Biochemist: The target is a helix-turn-helix domain-containing protein from Eubacteriales: MSAKRCAGNEPVSSNILRIIQEKGYKQCAVAKKAGYSKAVFCNIVNDYRVIRPSDILRIADALGVAPDELLQLNNQGA

The starting binder is a nanobody: QVQLVESGGGVVQPGRSLRLSCAASGFTGIPVPTGWYRQAPGKQRELVASIRYSDGSTNYADSVKGRFTISRDNSKNTMYLQMNSLKPEDTAVYYCARLEISLSPDGGLYLYWGQGTQVTVSS

Computed backbone of the complex, before any changes:
Amino acid sequence: MSAKRCAGNEPVSSNILRIIQEKGYKQCAVAKKAGYSKAVFCNIVNDYRVIRPSDILRIADALGVAPDELLQLNNQGA
Amino acid sequence: QVQLVESGGGVVQPGRSLRLSCAASGFTGIPVPTGWYRQAPGKQRELVASIRYSDGSTNYADSVKGRFTISRDNSKNTMYLQMNSLKPEDTAVYYCARLEISLSPDGGLYLYWGQGTQVTVSS
Repeated sequence: MSAKRCAGNEPVSSNILRIIQEKGYKQCAVAKKAGYSKAVFCNIVNDYRVIRPSDILRIADALGVAPDELLQLNNQGA
Repeated sequence: QVQLVESGGGVVQPGRSLRLSCAASGFTGIPVPTGWYRQAPGKQRELVASIRYSDGSTNYADSVKGRFTISRDNSKNTMYLQMNSLKPEDTAVYYCARLEISLSPDGGLYLYWGQGTQVTVSS
């Protein structure tokens, strides 16, 4: 019996948005610090671009958190 | 083909215990966290418990702390949920979930779900 794959970048995309809100960051500033254009970063957090392991490392560094914080299971993507 | 197969659900009286199992097979990526969600009729799916492969750290919903224990047997690629002191409000379909890093060149991080197993706590 096959496992079902969740569409999009959950739980990572909702974790990114949560941390931005909790730390009072601006999304555009995080995008710039992580080395993305506004559009590319928007596509990652809105599930239009598949998030990859290199994206995790880059974004976690820009947010000042460990990569594991982006990888936590949560309720928002459920 | 990847599979997550839940087992161990059933109908039990309040105060009793059940142990759920989630056997993973066919995955070729790197597991990150795995966990259990549950969904009661008419309610949103909620995270019950999770365990991280890297360090074995666990997290629990407040409603189950002290009663449920998540664990993992890596040799069997199987995750467990020990559910003690069951209450009627624990009645739900329980789903295992697995986040993993795909090793394919075009892959990413993917969250997978099992089919669910029913737990009913009633007198």

Where do they meet?

Structural biologist: Numbering each chain sequentially, the binder's CDR3 and neighboring framework make backbone hydrogen bonds with target Ala3, Lys4 and Cys6. CDR3 also covers target Ile51, Pro53 and Ile56, while CDR1 and CDR2 face target Asp68, Leu71 and Leu73. All structures, gains and losses here are computed, not measured. Each mutant is built on and compared with the reference, the best binder so far.

Biochemist: What does Pro105Gly + Gly107Ser do?

Structural biologist: Predicted binding is reduced. Neither CDR3 position holds the target firmly, before or after, but binder Asp106 loses its backbone hydrogen bond to target Arg52, and nearby packing loosens. Moving a glycine and removing a proline may reshape the loop.

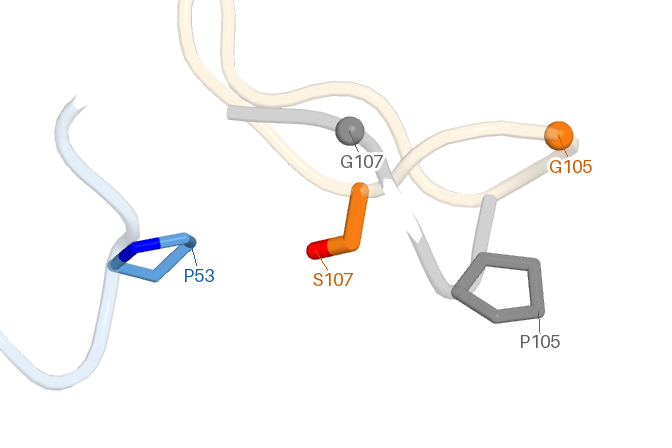
Pro105Gly + Gly107Ser near target Pro53, with old side chains gray, new ones orange and target residues blue. These views use one predicted model apiece and draw its polar contacts as dashes; a bond that most other predictions lack is treated as absent in the text.

Biochemist: And Thr34Ala, in CDR1?

Structural biologist: Computed binding goes up, making this the reference. Either side chain only grazes target Leu73, and binder Leu111 loses contact with target Pro11, so the contacts don't explain the gain.

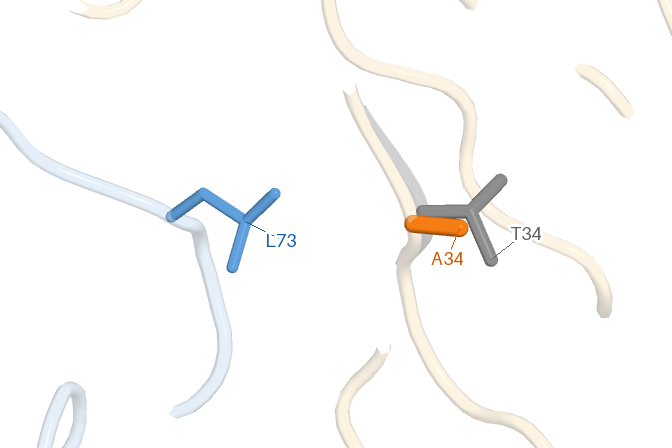
Thr34Ala beside target Leu73.

Biochemist: What about Leu109Phe, in CDR3?

Structural biologist: Predicted affinity is much lower. The ring keeps leucine's packing partners and adds target Val12 and Leu71, but its backbone hydrogen bond switches from target Ile51 to Gly8. Fitting the larger side chain may displace the loop.

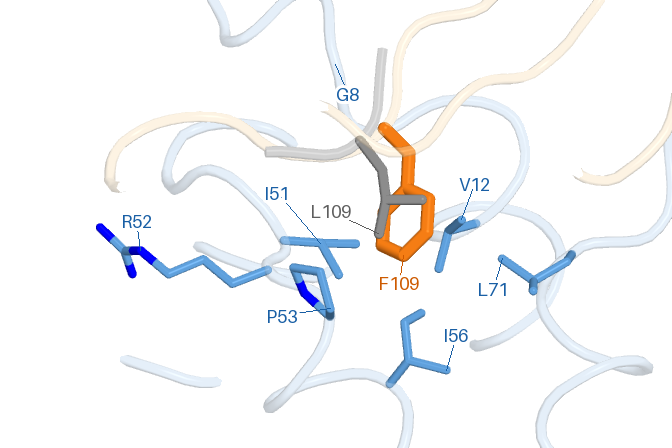
Leu109Phe among target Gly8, Val12, Ile51, Pro53 and Leu71.

Biochemist: Suppose it's Arg52Met + Leu109Phe?

Structural biologist: Computed binding goes down. In CDR2, methionine replaces a salt bridge to target Asp68 with simple packing. Binder Phe109 reaches target Leu71, but gives up target Ile51 and Arg52, including the backbone bond.

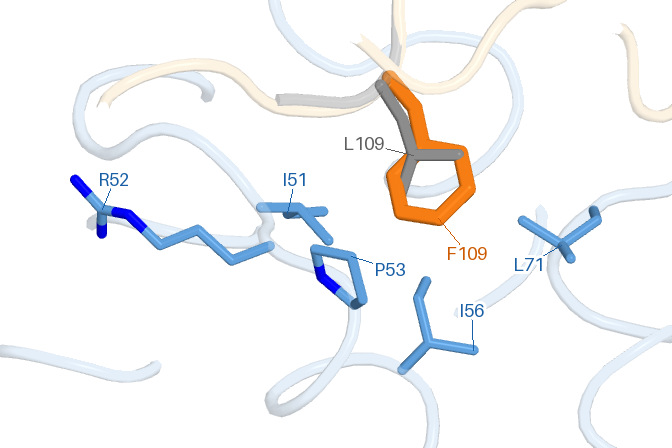
Leu109Phe with target Ile51, Pro53, Ile56 and Leu71.

Biochemist: And Ile101Leu + Leu109Phe?

Structural biologist: Predicted binding is sharply reduced. Leu101 in CDR3 rests against target Pro53, which isoleucine only brushes, but the bond to target Ile51 is again missing. The binder's N-terminal Val2, Gln3 and Leu4 also let go of target Met1 and Ala3.

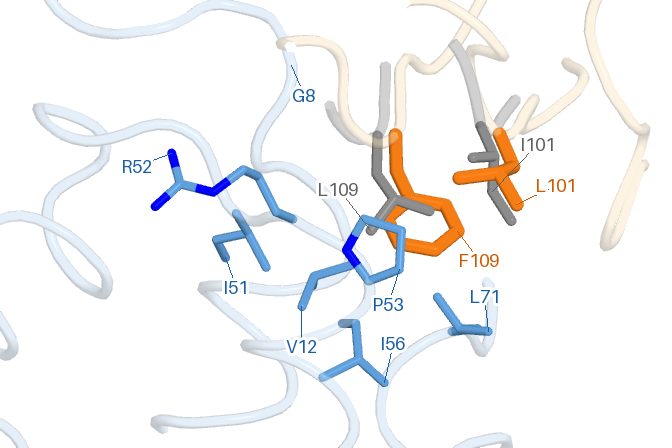
Ile101Leu + Leu109Phe near target Ile51, Pro53, Ile56 and Leu71.

Biochemist: How does Leu111Asn fare?

Structural biologist: It has far lower predicted affinity. This CDR3 leucine lies against target Cys6 and Glu10 and pairs its backbone with Cys6. The mutant can't be placed reliably, so I can only infer that a polar amide replaces that packing poorly.

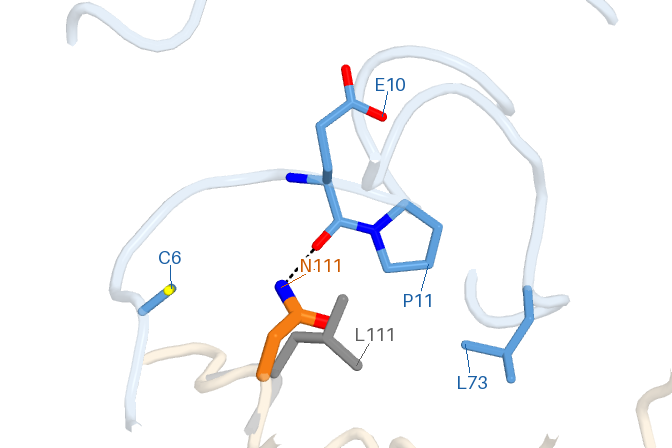
Leu111Asn with target Cys6, Glu10, Pro11 and Leu73.

Biochemist: What happens with Arg52Met + Ile101Leu + Leu109Phe?

Structural biologist: Predicted binding is improved, and all three enter the reference. Binder Met52 trades the salt bridge for packing across target Asp68, Leu71 and Gln72. Binder Leu101 meets target Pro53, and binder Phe109 reaches target Leu71, though without the Ile51 bond. Binder Ser50 also settles against target Leu73. Since phenylalanine fares poorly alone or with either partner, the three may fit this largely nonpolar surface as a unit.

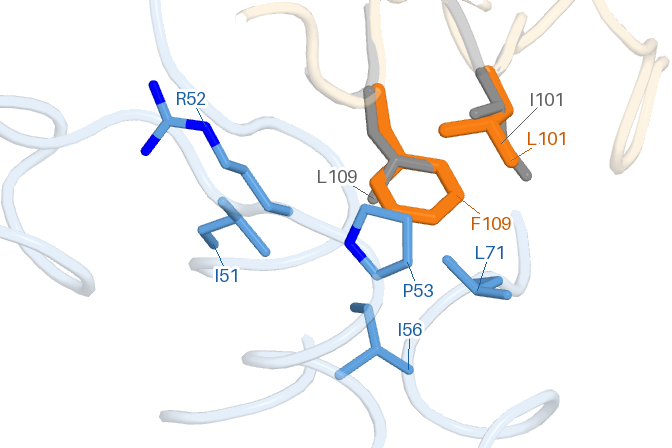
Ile101Leu + Leu109Phe beside target Arg52, Pro53, Ile56 and Leu71.

Biochemist: What about Asp55Ser, in CDR2?

Structural biologist: Computed binding goes down steeply. Binder Asp55 sits near the like charge of target Asp68, and serine removes that pairing without making a lasting contact. Binder Phe109 regains the bond to target Ile51. Both look helpful, but the binder's N-terminal contacts disappear, which may outweigh them.

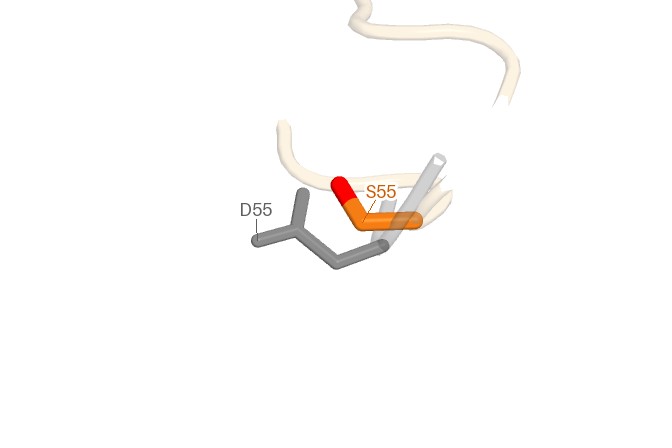
Asp55Ser, with no target residue near enough to draw.

Biochemist: And Pro33Ala, in CDR1?

Structural biologist: Predicted affinity is lower. Both residues lean on target Leu73, so the local contact offers no explanation. CDR3 picks up target Val12 and Gly8, while the binder's N-terminus again disengages.

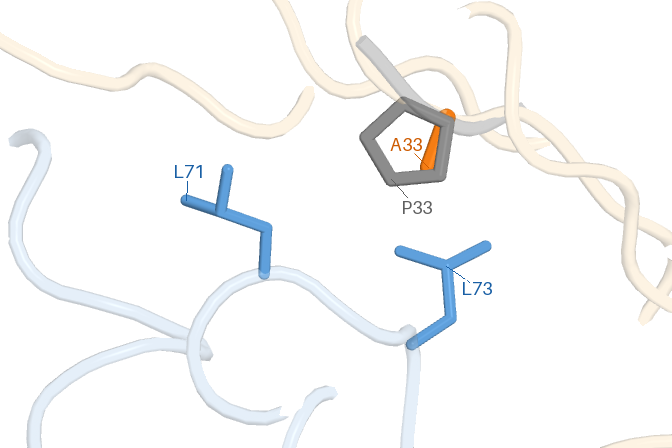
Pro33Ala beside target Leu71 and Leu73.

Biochemist: What do they do together, as Pro33Ala + Asp55Ser?

Structural biologist: Predicted affinity is higher, and the reference takes both. Binder Ala33 stays on target Leu73, and neutral Ser55 skims target Asp68. Binder Leu99 gains target Leu71, and binder Phe109 bonds to target Ile51. Unlike either single swap, the pair preserves the N-terminal contacts, perhaps letting the relief of charge repulsion pay off.

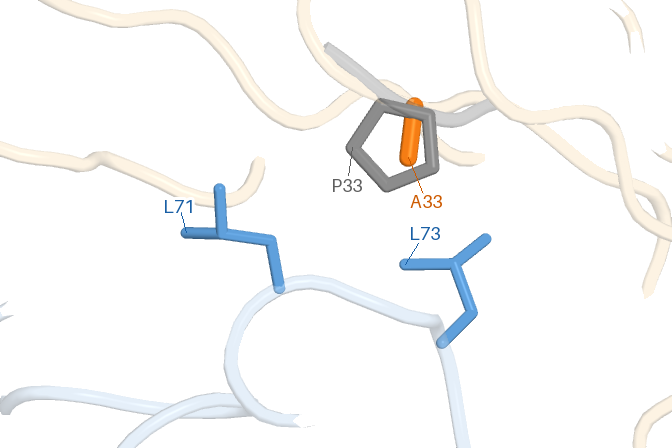
Pro33Ala in the double mutant, with target Leu71 and Leu73.

Biochemist: How about Ser54Gly + Ser55Trp + Gly107Thr?

Structural biologist: That reduces predicted binding. In CDR2, glycine lacks Ser54's hydrogen bond to target Asp68, and tryptophan finds no stable partner. In CDR3, Thr107 gains packing against target Pro53, but the backbone bonds to target Ile51 and Arg52 go. The added packing apparently can't make up for those bonds.

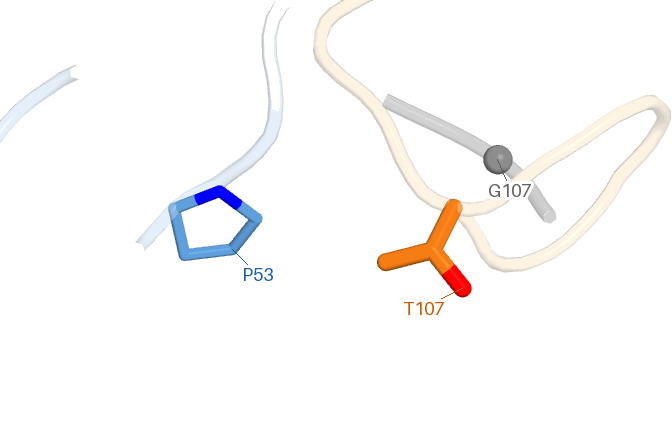
Gly107Thr beside target Pro53.

Biochemist: And Met52Arg + Leu101Ile?

Structural biologist: Computed binding goes far down. Binder Arg52 recovers its salt bridge with target Asp68 but leaves target Leu71, binder Ile101 scarcely reaches target Pro53, and the N-terminal contacts are lost. This fits the idea that binder Phe109 depends on its two partners.

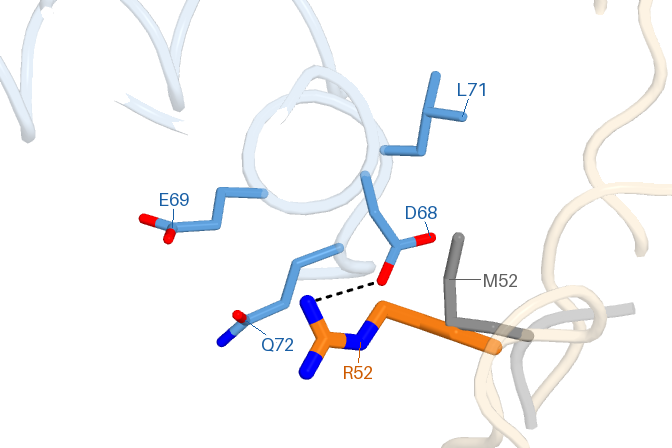
Met52Arg with target Asp68, Glu69, Leu71 and Gln72.

Biochemist: What comes of Val32Ile + Ala33Val?

Structural biologist: Predicted binding is reduced. These CDR1 positions still meet target Leu71 and Leu73, respectively. However, binder Met52 slips off target Leu71, binder Ser54 loses its bond to target Asp68, and binder Gln3 leaves target Met1. The extra bulk may nudge CDR2 aside.

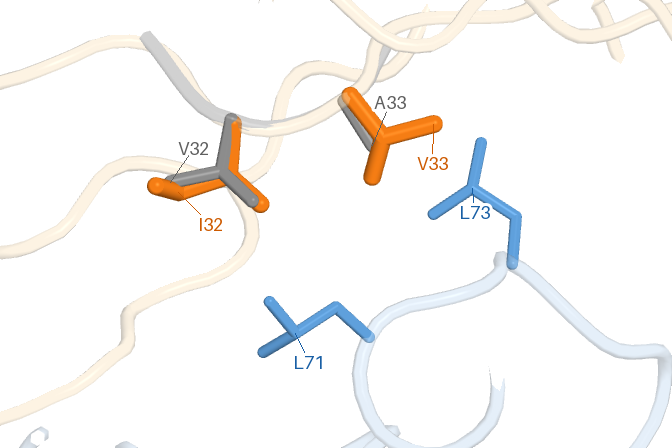
Val32Ile + Ala33Val against target Leu71 and Leu73.

Biochemist: And Val32Ser + Phe109Trp + Tyr110Asp?

Structural biologist: Predicted affinity is much lower. Serine hardly reaches target Leu71, tryptophan loses target Ile51 and Arg52, and aspartate fails to hold target Arg5 as tyrosine does, despite its complementary charge. The N-terminal contacts go too. No single swap can be blamed.

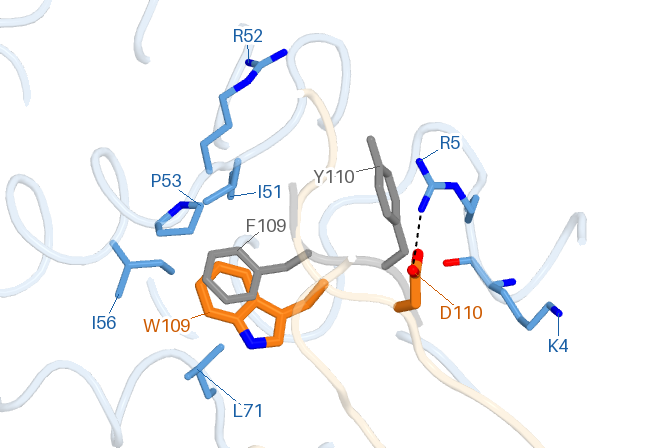
Phe109Trp + Tyr110Asp near target Arg5, Ile51, Pro53 and Leu71.

Biochemist: What about Ala34Val + Ala97Arg + Tyr110Gln?

Structural biologist: Computed binding goes down. Valine, like alanine, only grazes target Leu73, and arginine at the base of CDR3 merely brushes the target's C-terminal tail. Glutamine loses tyrosine's packing against target Arg5, and the binder's N-terminus detaches. A new hydrogen bond from binder Ser55 to target Asp68 seems insufficient to compensate.

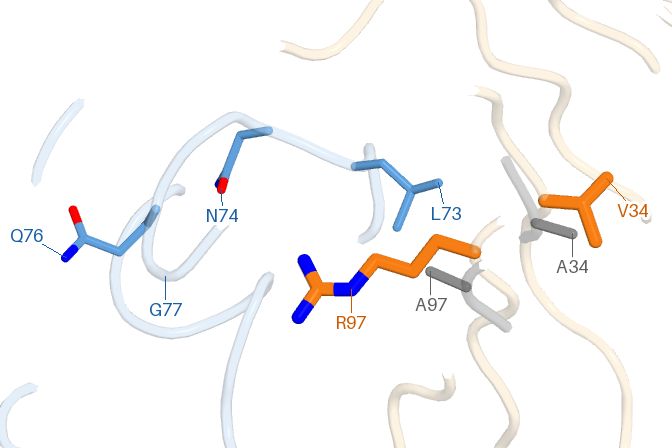
Ala34Val + Ala97Arg near target Leu73, Asn74, Gln76 and Gly77.

Biochemist: How does Ala33Ile + Asn59Glu + Ala97Leu fare?

Structural biologist: Predicted binding is greatly reduced. In the reference, binder Ala33 touches target Leu73, while Asn59 in CDR2 and Ala97 in CDR3 have no consistent partner. The mutant has no dependable modelled arrangement, so contacts can't identify the cause.

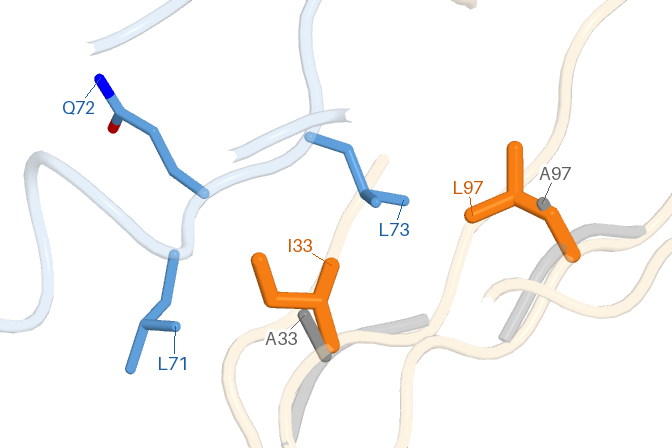
Ala33Ile + Ala97Leu laid onto the reference's pose, with target Leu71, Gln72 and Leu73.

Biochemist: Which design is best overall?

Structural biologist: The one carrying Pro33Ala + Thr34Ala + Arg52Met + Asp55Ser + Ile101Leu + Leu109Phe. Its predicted affinity is far higher than the starting binder's, and its interface is confidently modelled. Its sequence is: QVQLVESGGGVVQPGRSLRLSCAASGFTGIPVAAGWYRQAPGKQRELVASIMYSSGSTNYADSVKGRFTISRDNSKNTMYLQMNSLKPEDTAVYYCARLELSLSPDGGFYLYWGQGTQVTVSS

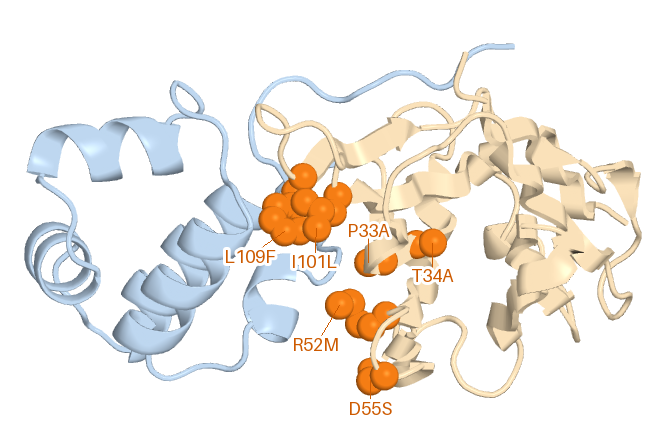
The whole complex, with the target pale blue, the binder pale orange and side chains that differ from the start as orange spheres.

Biochemist: So what does this target want from a binder?

Structural biologist: The predictions favor backbone pairing supported by nonpolar packing. Binder Val2, Trp113 and Leu111 pair with target Ala3, Lys4 and Cys6, while binder Tyr110 lays an aromatic side chain against target Arg5. Binder Met52, Leu101 and Phe109 are favored as a hydrophobic set over target Pro53, Ile56 and Leu71, ideally keeping the backbone bond to target Ile51.

Near target Leu71 and Leu73, they favor compact binder residues: Val32, Ala33 and Ala34. Near target Asp68, they favor small polar ones, with binder Ser54 hydrogen bonding and Ser55 helping only alongside Ala33.

They disfavor asparagine at binder position 111, and the combinations that enlarge CDR1 side chains or replace binder Gly107 or Tyr110. Every mutant that releases the binder's N-terminus has lower predicted affinity, so watch the whole interface, and judge swaps together as well as alone.